# Tuning a minibinder against a phage head-tail adapter protein

The target was a phage head-tail adapter protein from Methanobrevibacter: MTIPLFPNEEMCIYTLENKGYDYYGQNNEYVFKEKASIDMQPYSPSSSLREFGKILEDTYTVIFDIDVEISDTDQIIINNVKYEIVGSVETWNHGVLPHKEMLIKKLRKGDP

The starting design was a helical minibinder of 75 residues: PSRDEQLRILIDLIIEAMRDERGFEVGLRFLRRYARFVKENPEIRAYARRELRKLRKKYKDDPEFAEIYDEFINQ

Co-folded model of the target and the binder:
Amino acid sequence: MTIPLFPNEEMCIYTLENKGYDYYGQNNEYVFKEKASIDMQPYSPSSSLREFGKILEDTYTVIFDIDVEISDTDQIIINNVKYEIVGSVETWNHGVLPHKEMLIKKLRKGDP
Amino acid sequence: PSRDEQLRILIDLIIEAMRDERGFEVGLRFLRRYARFVKENPEIRAYARRELRKLRKKYKDDPEFAEIYDEFINQ
């Protein structure tokens, strides 16, 4: 069985690459890495209050295949909207439900 | 397989995960994620209710388990 069993979105993963040095120092830019099917759902208010003591806006819980390569600092694009990873990507490689899981937050226009 | 068959397979794996202390938290999160779909299928809902009753002996004091248990048993 492949996780997610019921994917509902597709994410494009961009990773930060060092492109060398220029006049202003180290030059880094985001480069396309991989596209993956995901099960994306709103992060519930009750979970948000339990874990963070407040309601997090524009935050989603995402599960995907354990074989998808992703770093905590990667940027995520879903339906042309940019998201950042909240905290770290969790890898569950034990038992009968191997998968990766993360929280993502929608970046507002102008956010880095 | 049909969506209902796929959901049945997933629920079997979720319950199996919850039987193992190391997998309980992951299984519970998956069950909450798909609870709406489970409740809409009478056969799968009945299965989930039976298995949750068995698990209650061990996890009755876990507040997240109690929440989902009440959702399936009392609603």

## The site

The site combined loops and strands. Target M1, I3, L5 and F6 formed a hydrophobic stretch at the N-terminus, and another loop presented target V96 and L97. The strands mixed nonpolar and polar side chains, including target D39, Q41, T61, I63, W92, H99 and E101. The binder covered this surface with its first two helices, while its fourth reached target R50.

All structures and changes in binding described here came from computation, not experiment. Each mutant was built on and compared with the current lead, the best design up to that point. Target residues are labelled as such, and all others belong to the binder.

## Mutant 1: R33M

R33, on helix 2, formed a salt bridge with target D39, hydrogen-bonded to its backbone and to target T61, and lay against target Q41 and I63. With methionine there, the modelled interface deteriorated, and the starting design remained the lead. No reliable pose emerged, but losing the polar bonds was a plausible cause.

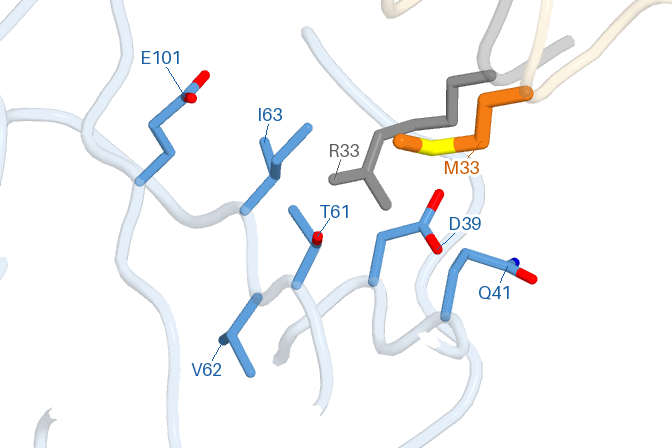
R33M near target D39, Q41, T61 and I63, with the old side chain gray, the new one orange and target residues blue. These views use one predicted model apiece and draw its polar contacts as dashes; the description keeps to bonds found in a majority of the models.

## Mutant 2: Q6K

Q6, on helix 1, rested against target L5 and F6. Lysine improved the modelled interface greatly, and this mutant became the current lead.

K6 touched target P4 and F6 and hydrogen-bonded to the backbone of target L5. Elsewhere, F37 met target F6 and R33 bonded to the backbone of target T61. Lysine probably suited this loop by pairing a slender hydrocarbon stem with a donor for an exposed carbonyl.

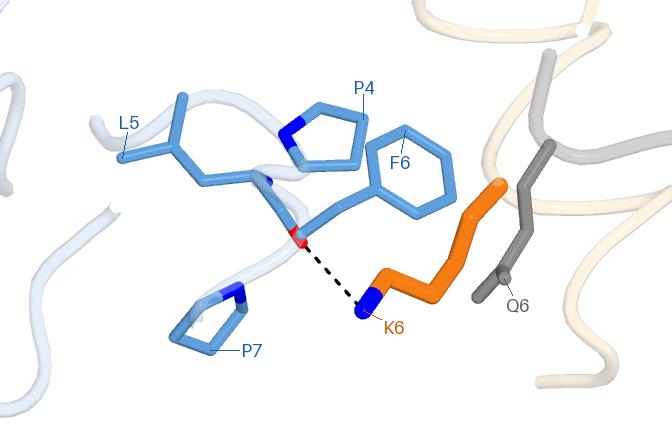
Q6K beside target P4, L5 and F6.

## Mutant 3: L13Q/A17L/R33L/Y34T

On helix 1, L13 touched target I3 and V96, and A17 touched target L97. R33 and Y34 both bonded to target D39, with Y34 also meeting target F6. The modelled interface deteriorated sharply, and the binder could not be placed with confidence. Nonpolar contacts and polar bonds were altered together, so no single replacement could be blamed.

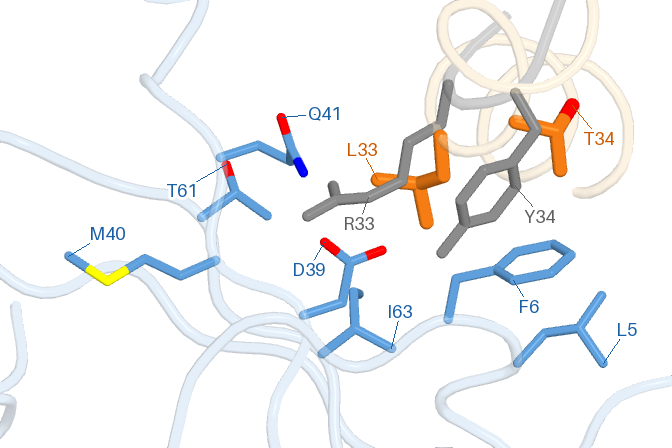
R33L and Y34T near target F6, D39 and I63.

## Mutant 4: R33M

Methionine was tried again, now alongside K6, in place of the arginine paired with target D39. The result was a large deterioration of the modelled interface. M33 retained contact only with target I63, suggesting that it could mimic arginine's stem but not its charged tip.

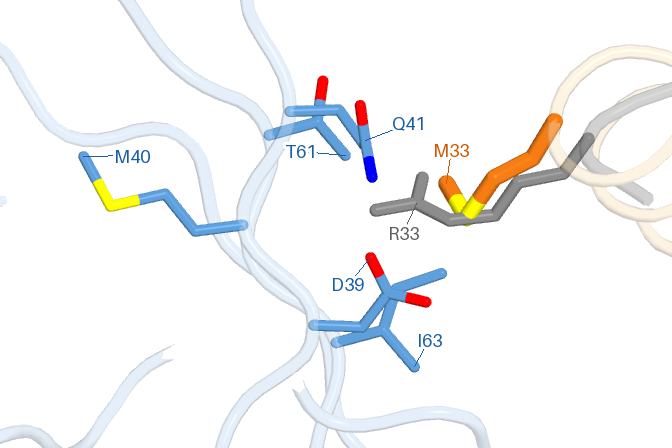
R33M beside target D39, Q41 and I63.

## Mutant 5: R33Q

A neutral amide replaced the arginine that bonded to target D39 and T61. The modelled interface deteriorated markedly. Q33 still hydrogen-bonded to target D39 and touched target Q41 and I63, but lacked the salt bridge and backbone bonds, which this pose apparently depended on.

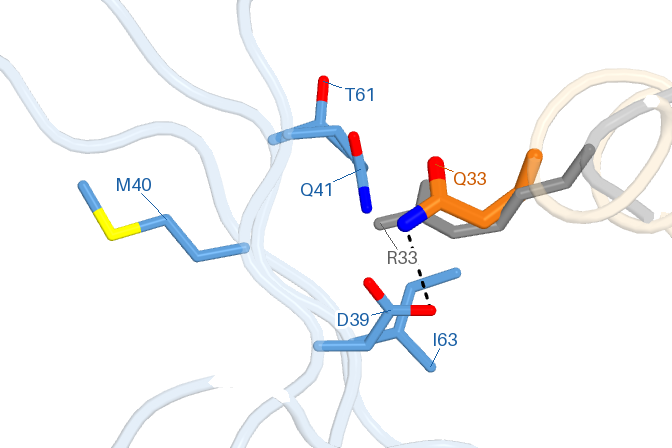
R33Q beside target D39, Q41 and T61.

## Mutant 6: L10A/R33M/Y47L/L52M

L10, on helix 1, leaned on target F6, and R33 held target D39. Y47 and L52, on helix 3, had no lasting target contact. Together these replacements made the modelled interface much worse, leaving no dependable pose. R33M had been costly alone and may have sufficed to explain the loss.

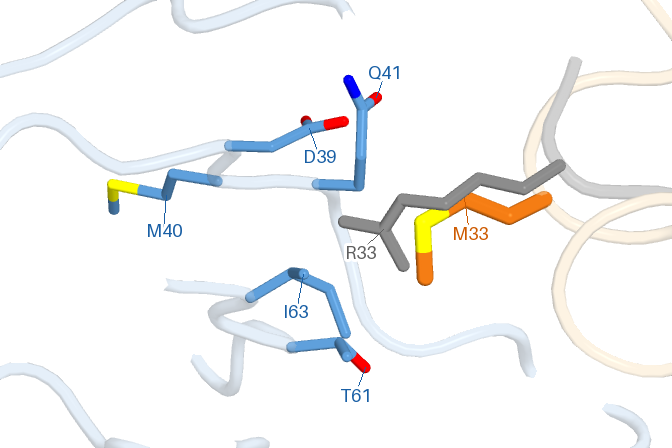
R33M near target D39, T61 and I63.

## Mutant 7: G23E

G23, on helix 2, made no consistent contact with the target. When it became glutamate, the modelled interface improved, and G23E joined Q6K in the current lead. E23 reached target G95 and hydrogen-bonded to the backbone of target V96. The gain likely came from engaging a loop that glycine could not reach, since a carboxylate readily accepts a backbone NH.

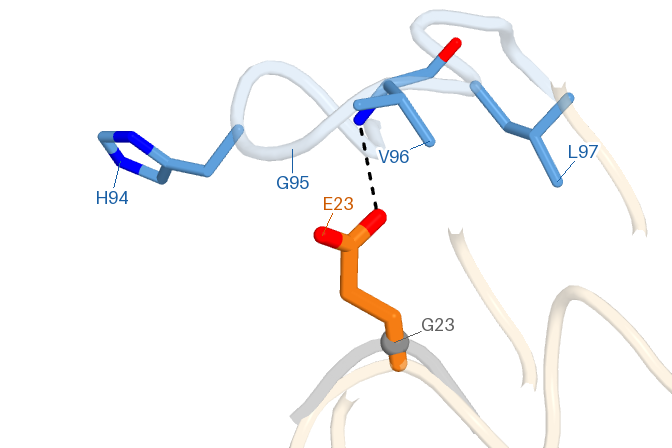
G23E beside target H94, G95 and V96.

## Mutant 8: L10A/E16L/R19A/R33Q

Along helix 1, L10 met target F6, E16 met target V96, and R19 had no regular partner. R33 bonded to target D39 and T61. The modelled interface deteriorated severely.

A10 touched target I3 and P4, L16 stayed against target V96, and Q33 hydrogen-bonded to target D39 without a salt bridge. K6 and Y34 lost their hydrogen bonds too, so the disturbance seemed to spread beyond the replaced residues.

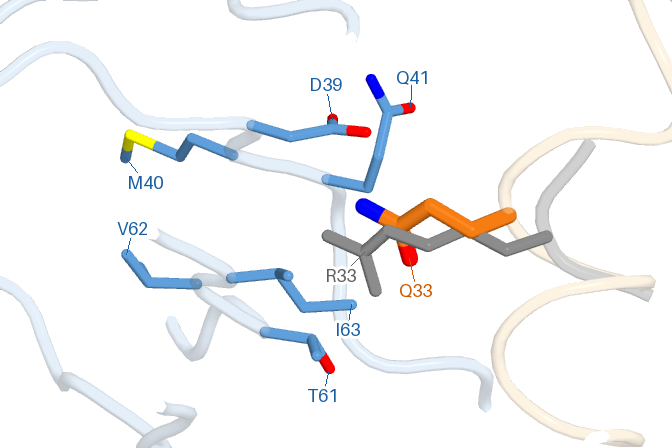
R33Q with target D39, Q41, T61 and I63.

## Mutant 9: K60R

K60 sat in a binder loop without steady target contact. Arginine left the modelled interface essentially unchanged and was not kept. R60 found no partner either, as might be expected of a charge-preserving swap away from the site.

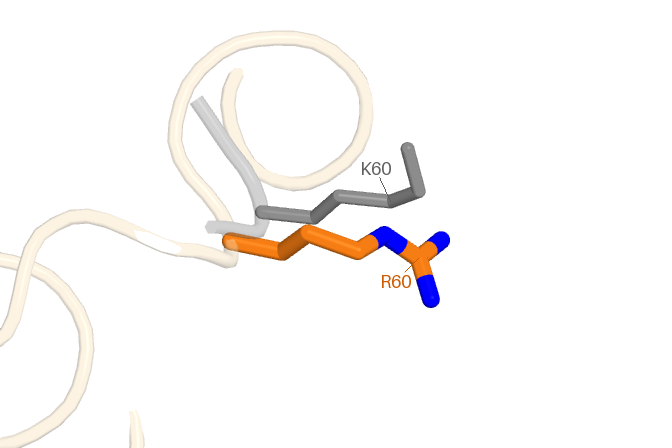
K60R, with no target residue close enough to be drawn.

## Mutant 10: E25G/R33Q/Y47E/I73M

E25, Y47 and I73, on helices 2, 3 and 4, had no persistent target contacts, whereas R33 engaged target D39, Q41, T61 and I63. The modelled interface improved, and all four replacements passed into the current lead.

The binder settled into a shifted pose. Q33 hydrogen-bonded to target D39 and to the backbone of target L5 and F6. K6 and L10 gained contact with target L5, while K6 and I9 left target P4. An amide can both donate and accept hydrogen bonds, which may have suited this arrangement. Since R33Q alone had hurt an earlier lead, its effect probably depended on context, and the gain could not be assigned to any one replacement.

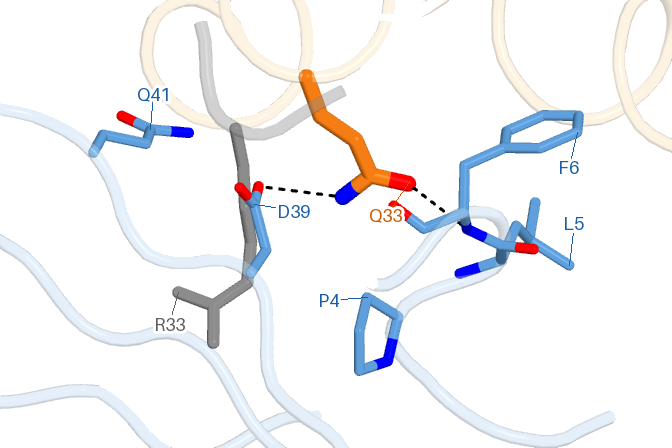
R33Q near target L5, F6 and D39, with the old binder laid onto the new pose.

## Mutant 11: R32Y

In the new lead, R32 on helix 2 lay against target Q41. Tyrosine caused a steep deterioration of the modelled interface. Y32 met target S44 instead, and the pose moved, taking K6 and L10 off target L5. The rigid ring may have been incompatible with the lead's seating.

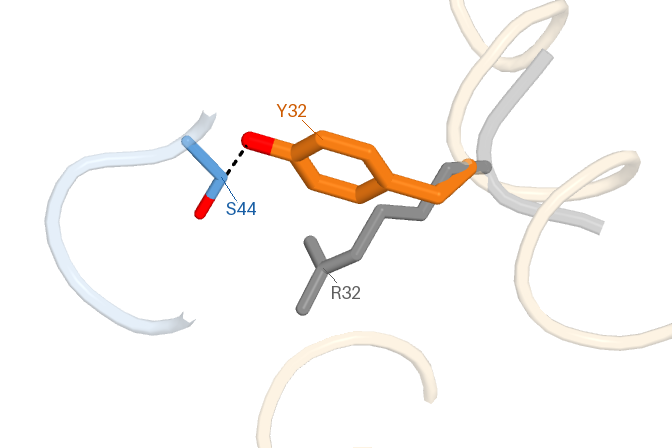
R32Y near target S44, with the old binder laid onto the new pose.

## Mutant 12: L10A/Q33M/R49K/R56Y

L10 touched target L5 and F6, while Q33 bonded to their backbone and to target D39. R49 and R56, on helix 3, had no stable target contact. The modelled interface deteriorated.

A10 kept only target F6. M33 made no hydrogen bonds but nestled among target P4, L5, F6, D39 and I63. That broad contact may have offset part of the loss, though the individual effects were not separable.

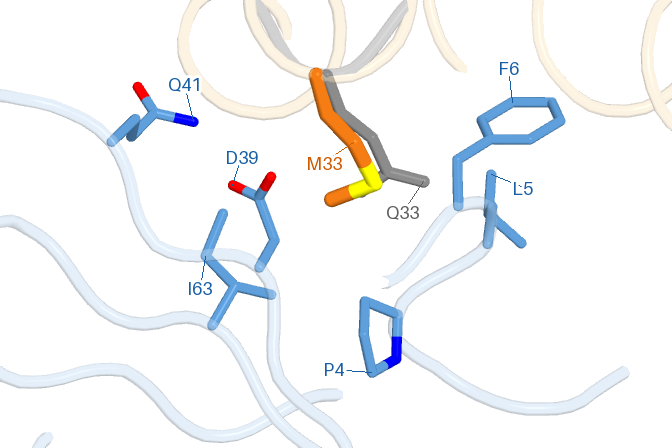
Q33M among target P4, L5, F6, D39 and I63.

## Mutant 13: L13I

L13 sat against target V96 and L97. With its isomer isoleucine, the modelled interface deteriorated greatly. I13 touched the same residues, while V26 lost target L97 and R29 gained target T61. These small differences did not readily explain so large an effect.

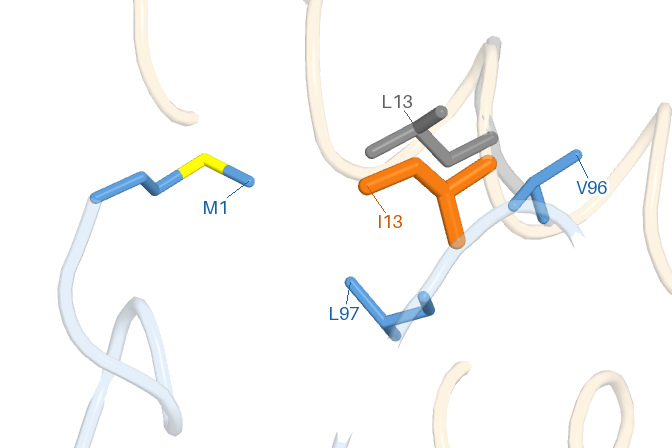
L13I beside target M1, V96 and L97.

## Mutant 14: F37M

F37, on helix 2, contacted target F6. Exchanging it for methionine left the modelled interface far poorer. M37 still reached target F6, and E23 regained its bond to target V96, so the contacts alone gave no explanation. Perhaps a flexible chain matched the target's ring less well than another aromatic ring did.

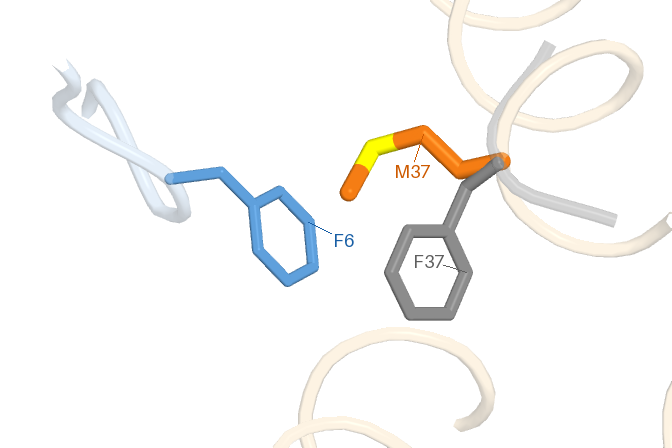
F37M beside target F6, with the old binder laid onto the new pose.

## Mutant 15: K6R/V26A/F37L/E64R

K6 bonded to the backbone of target L5, and F37 met target F6. V26, on helix 2, fitted among target W92, L97 and H99, while E64, on helix 4, touched target S44 and bonded to target S47. The modelled interface deteriorated heavily.

R6 kept the backbone bond and L37 kept its partner, but A26 reached only target W92, and R64 lay against target R50. Poorer hydrophobic filling and neighbouring positive charges could both have contributed.

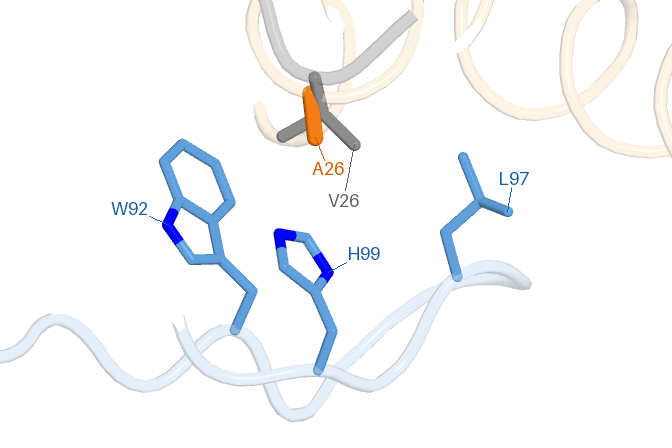
V26A near target W92, L97 and H99.

## Mutant 16: L10I

L10, which rested on target L5 and F6, became isoleucine. A large deterioration of the modelled interface followed. The pose shifted, I10 touched target I3 instead, and L13 and V26 lost target V96 and H99, respectively. Branching next to the backbone probably gave a poorer fit despite the equal volume.

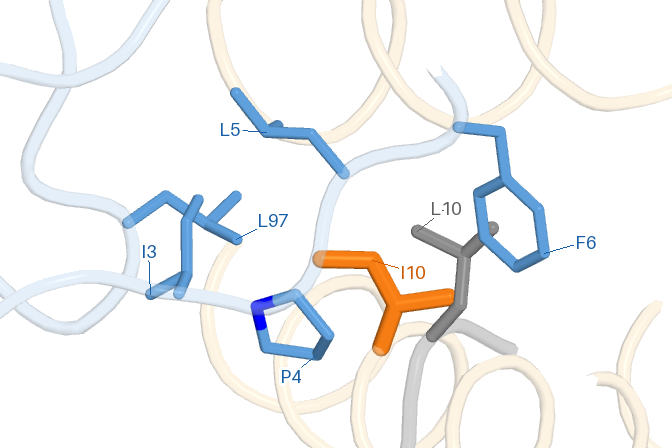
L10I near target I3, L5 and F6.

## Mutant 17: L10V

Valine offered a shorter side chain where L10 met target L5 and F6. The modelled interface worsened sharply. V10 retained only target L5, and K6 lost its backbone bond. Leucine's reach appeared important for spanning this part of the loop.

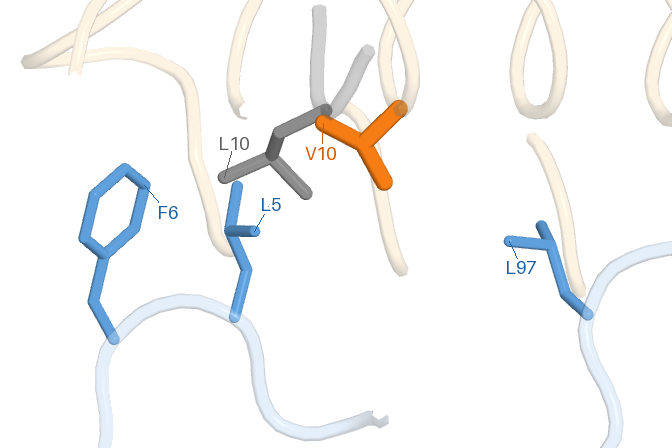
L10V near target L5, F6 and L97.

## Mutant 18: K6M

K6 lay along target L5 and F6 and bonded to the backbone of the former. With methionine, similar in shape but uncharged, the modelled interface deteriorated markedly. M6 touched only target L5, without the bond, and L10 lost target F6. This supported the idea that lysine's amino group helped position helix 1.

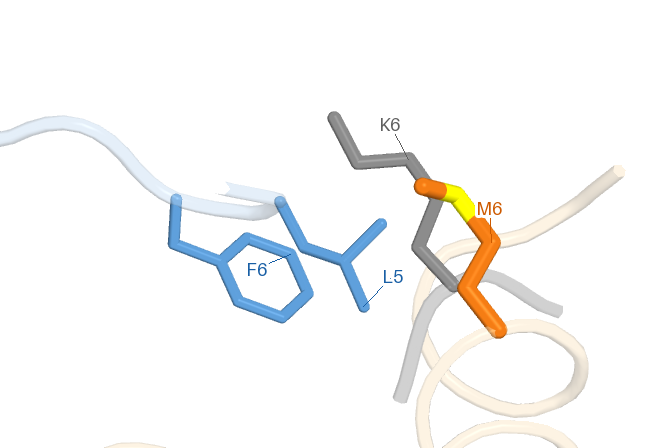
K6M beside target L5 and F6.

## Mutant 19: L10A

Alanine was now tested alone in place of the leucine against target L5 and F6. The modelled interface deteriorated severely. A10 only grazed target L5, and R29 lost its backbone hydrogen bond to target Q41. Together with the isoleucine and valine results, this suggested that both length and shape mattered here.

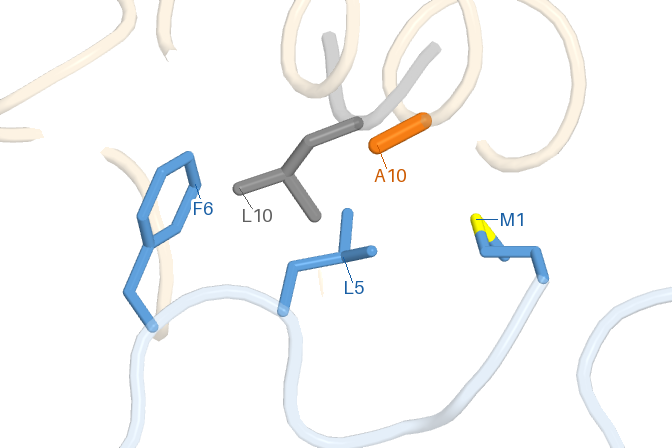
L10A near target M1, L5 and F6.

## The final design

The best design was mutant 10, whose modelled interface was greatly improved over the start. It carried Q6K/G23E/E25G/R33Q/Y47E/I73M: PSRDEKLRILIDLIIEAMRDEREFGVGLRFLRQYARFVKENPEIRAEARRELRKLRKKYKDDPEFAEIYDEFMNQ

Its interface was predicted with confidence. In this pose, E23 lay against target W92 and no longer made its earlier backbone bond, while R36 supplied the salt bridge to target D39 once made by R33.

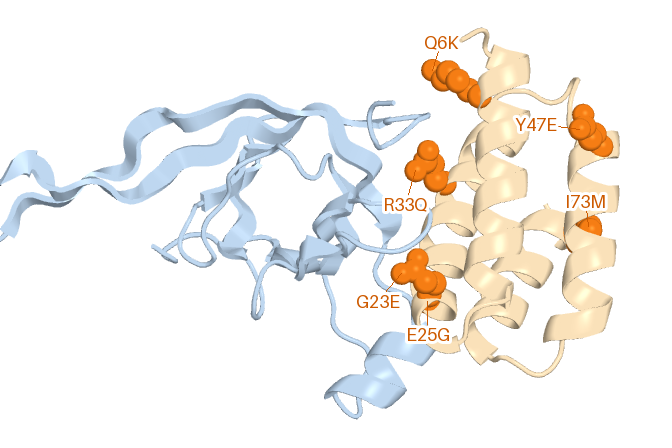
The final complex, with the target pale blue, the binder pale orange and side chains that differ from the start as orange spheres.

## What this target wants from a binder

The predictions favor a close fit around target L5 and F6 that engages both side chains and backbone. That means lysine at binder position 6 to donate a hydrogen bond, leucine at 10 to span both residues, and phenylalanine at 37 against the target's ring. They also favor leucine at 13 against target V96 and L97. V26 and F30 covered the adjoining surface around target L97 and H99, though neither was tested alone.

Near target D39, the predictions favor a hydrogen-bonding residue at binder position 33: arginine in the original pose, or glutamine in the shifted one, where R36 provided the charge. Glutamate was preferred to glycine at 23, at least before the shift. Other polar contacts, never tested in isolation, joined R29 to target E101, and E64 and E67 to target S44, S46 and S47.

The predictions argue against methionine at 6, 33 or 37, tyrosine at 32, shorter or beta-branched residues at 10, and isoleucine at 13. At this site, even a conservative replacement that kept the same neighbours could carry a large predicted cost.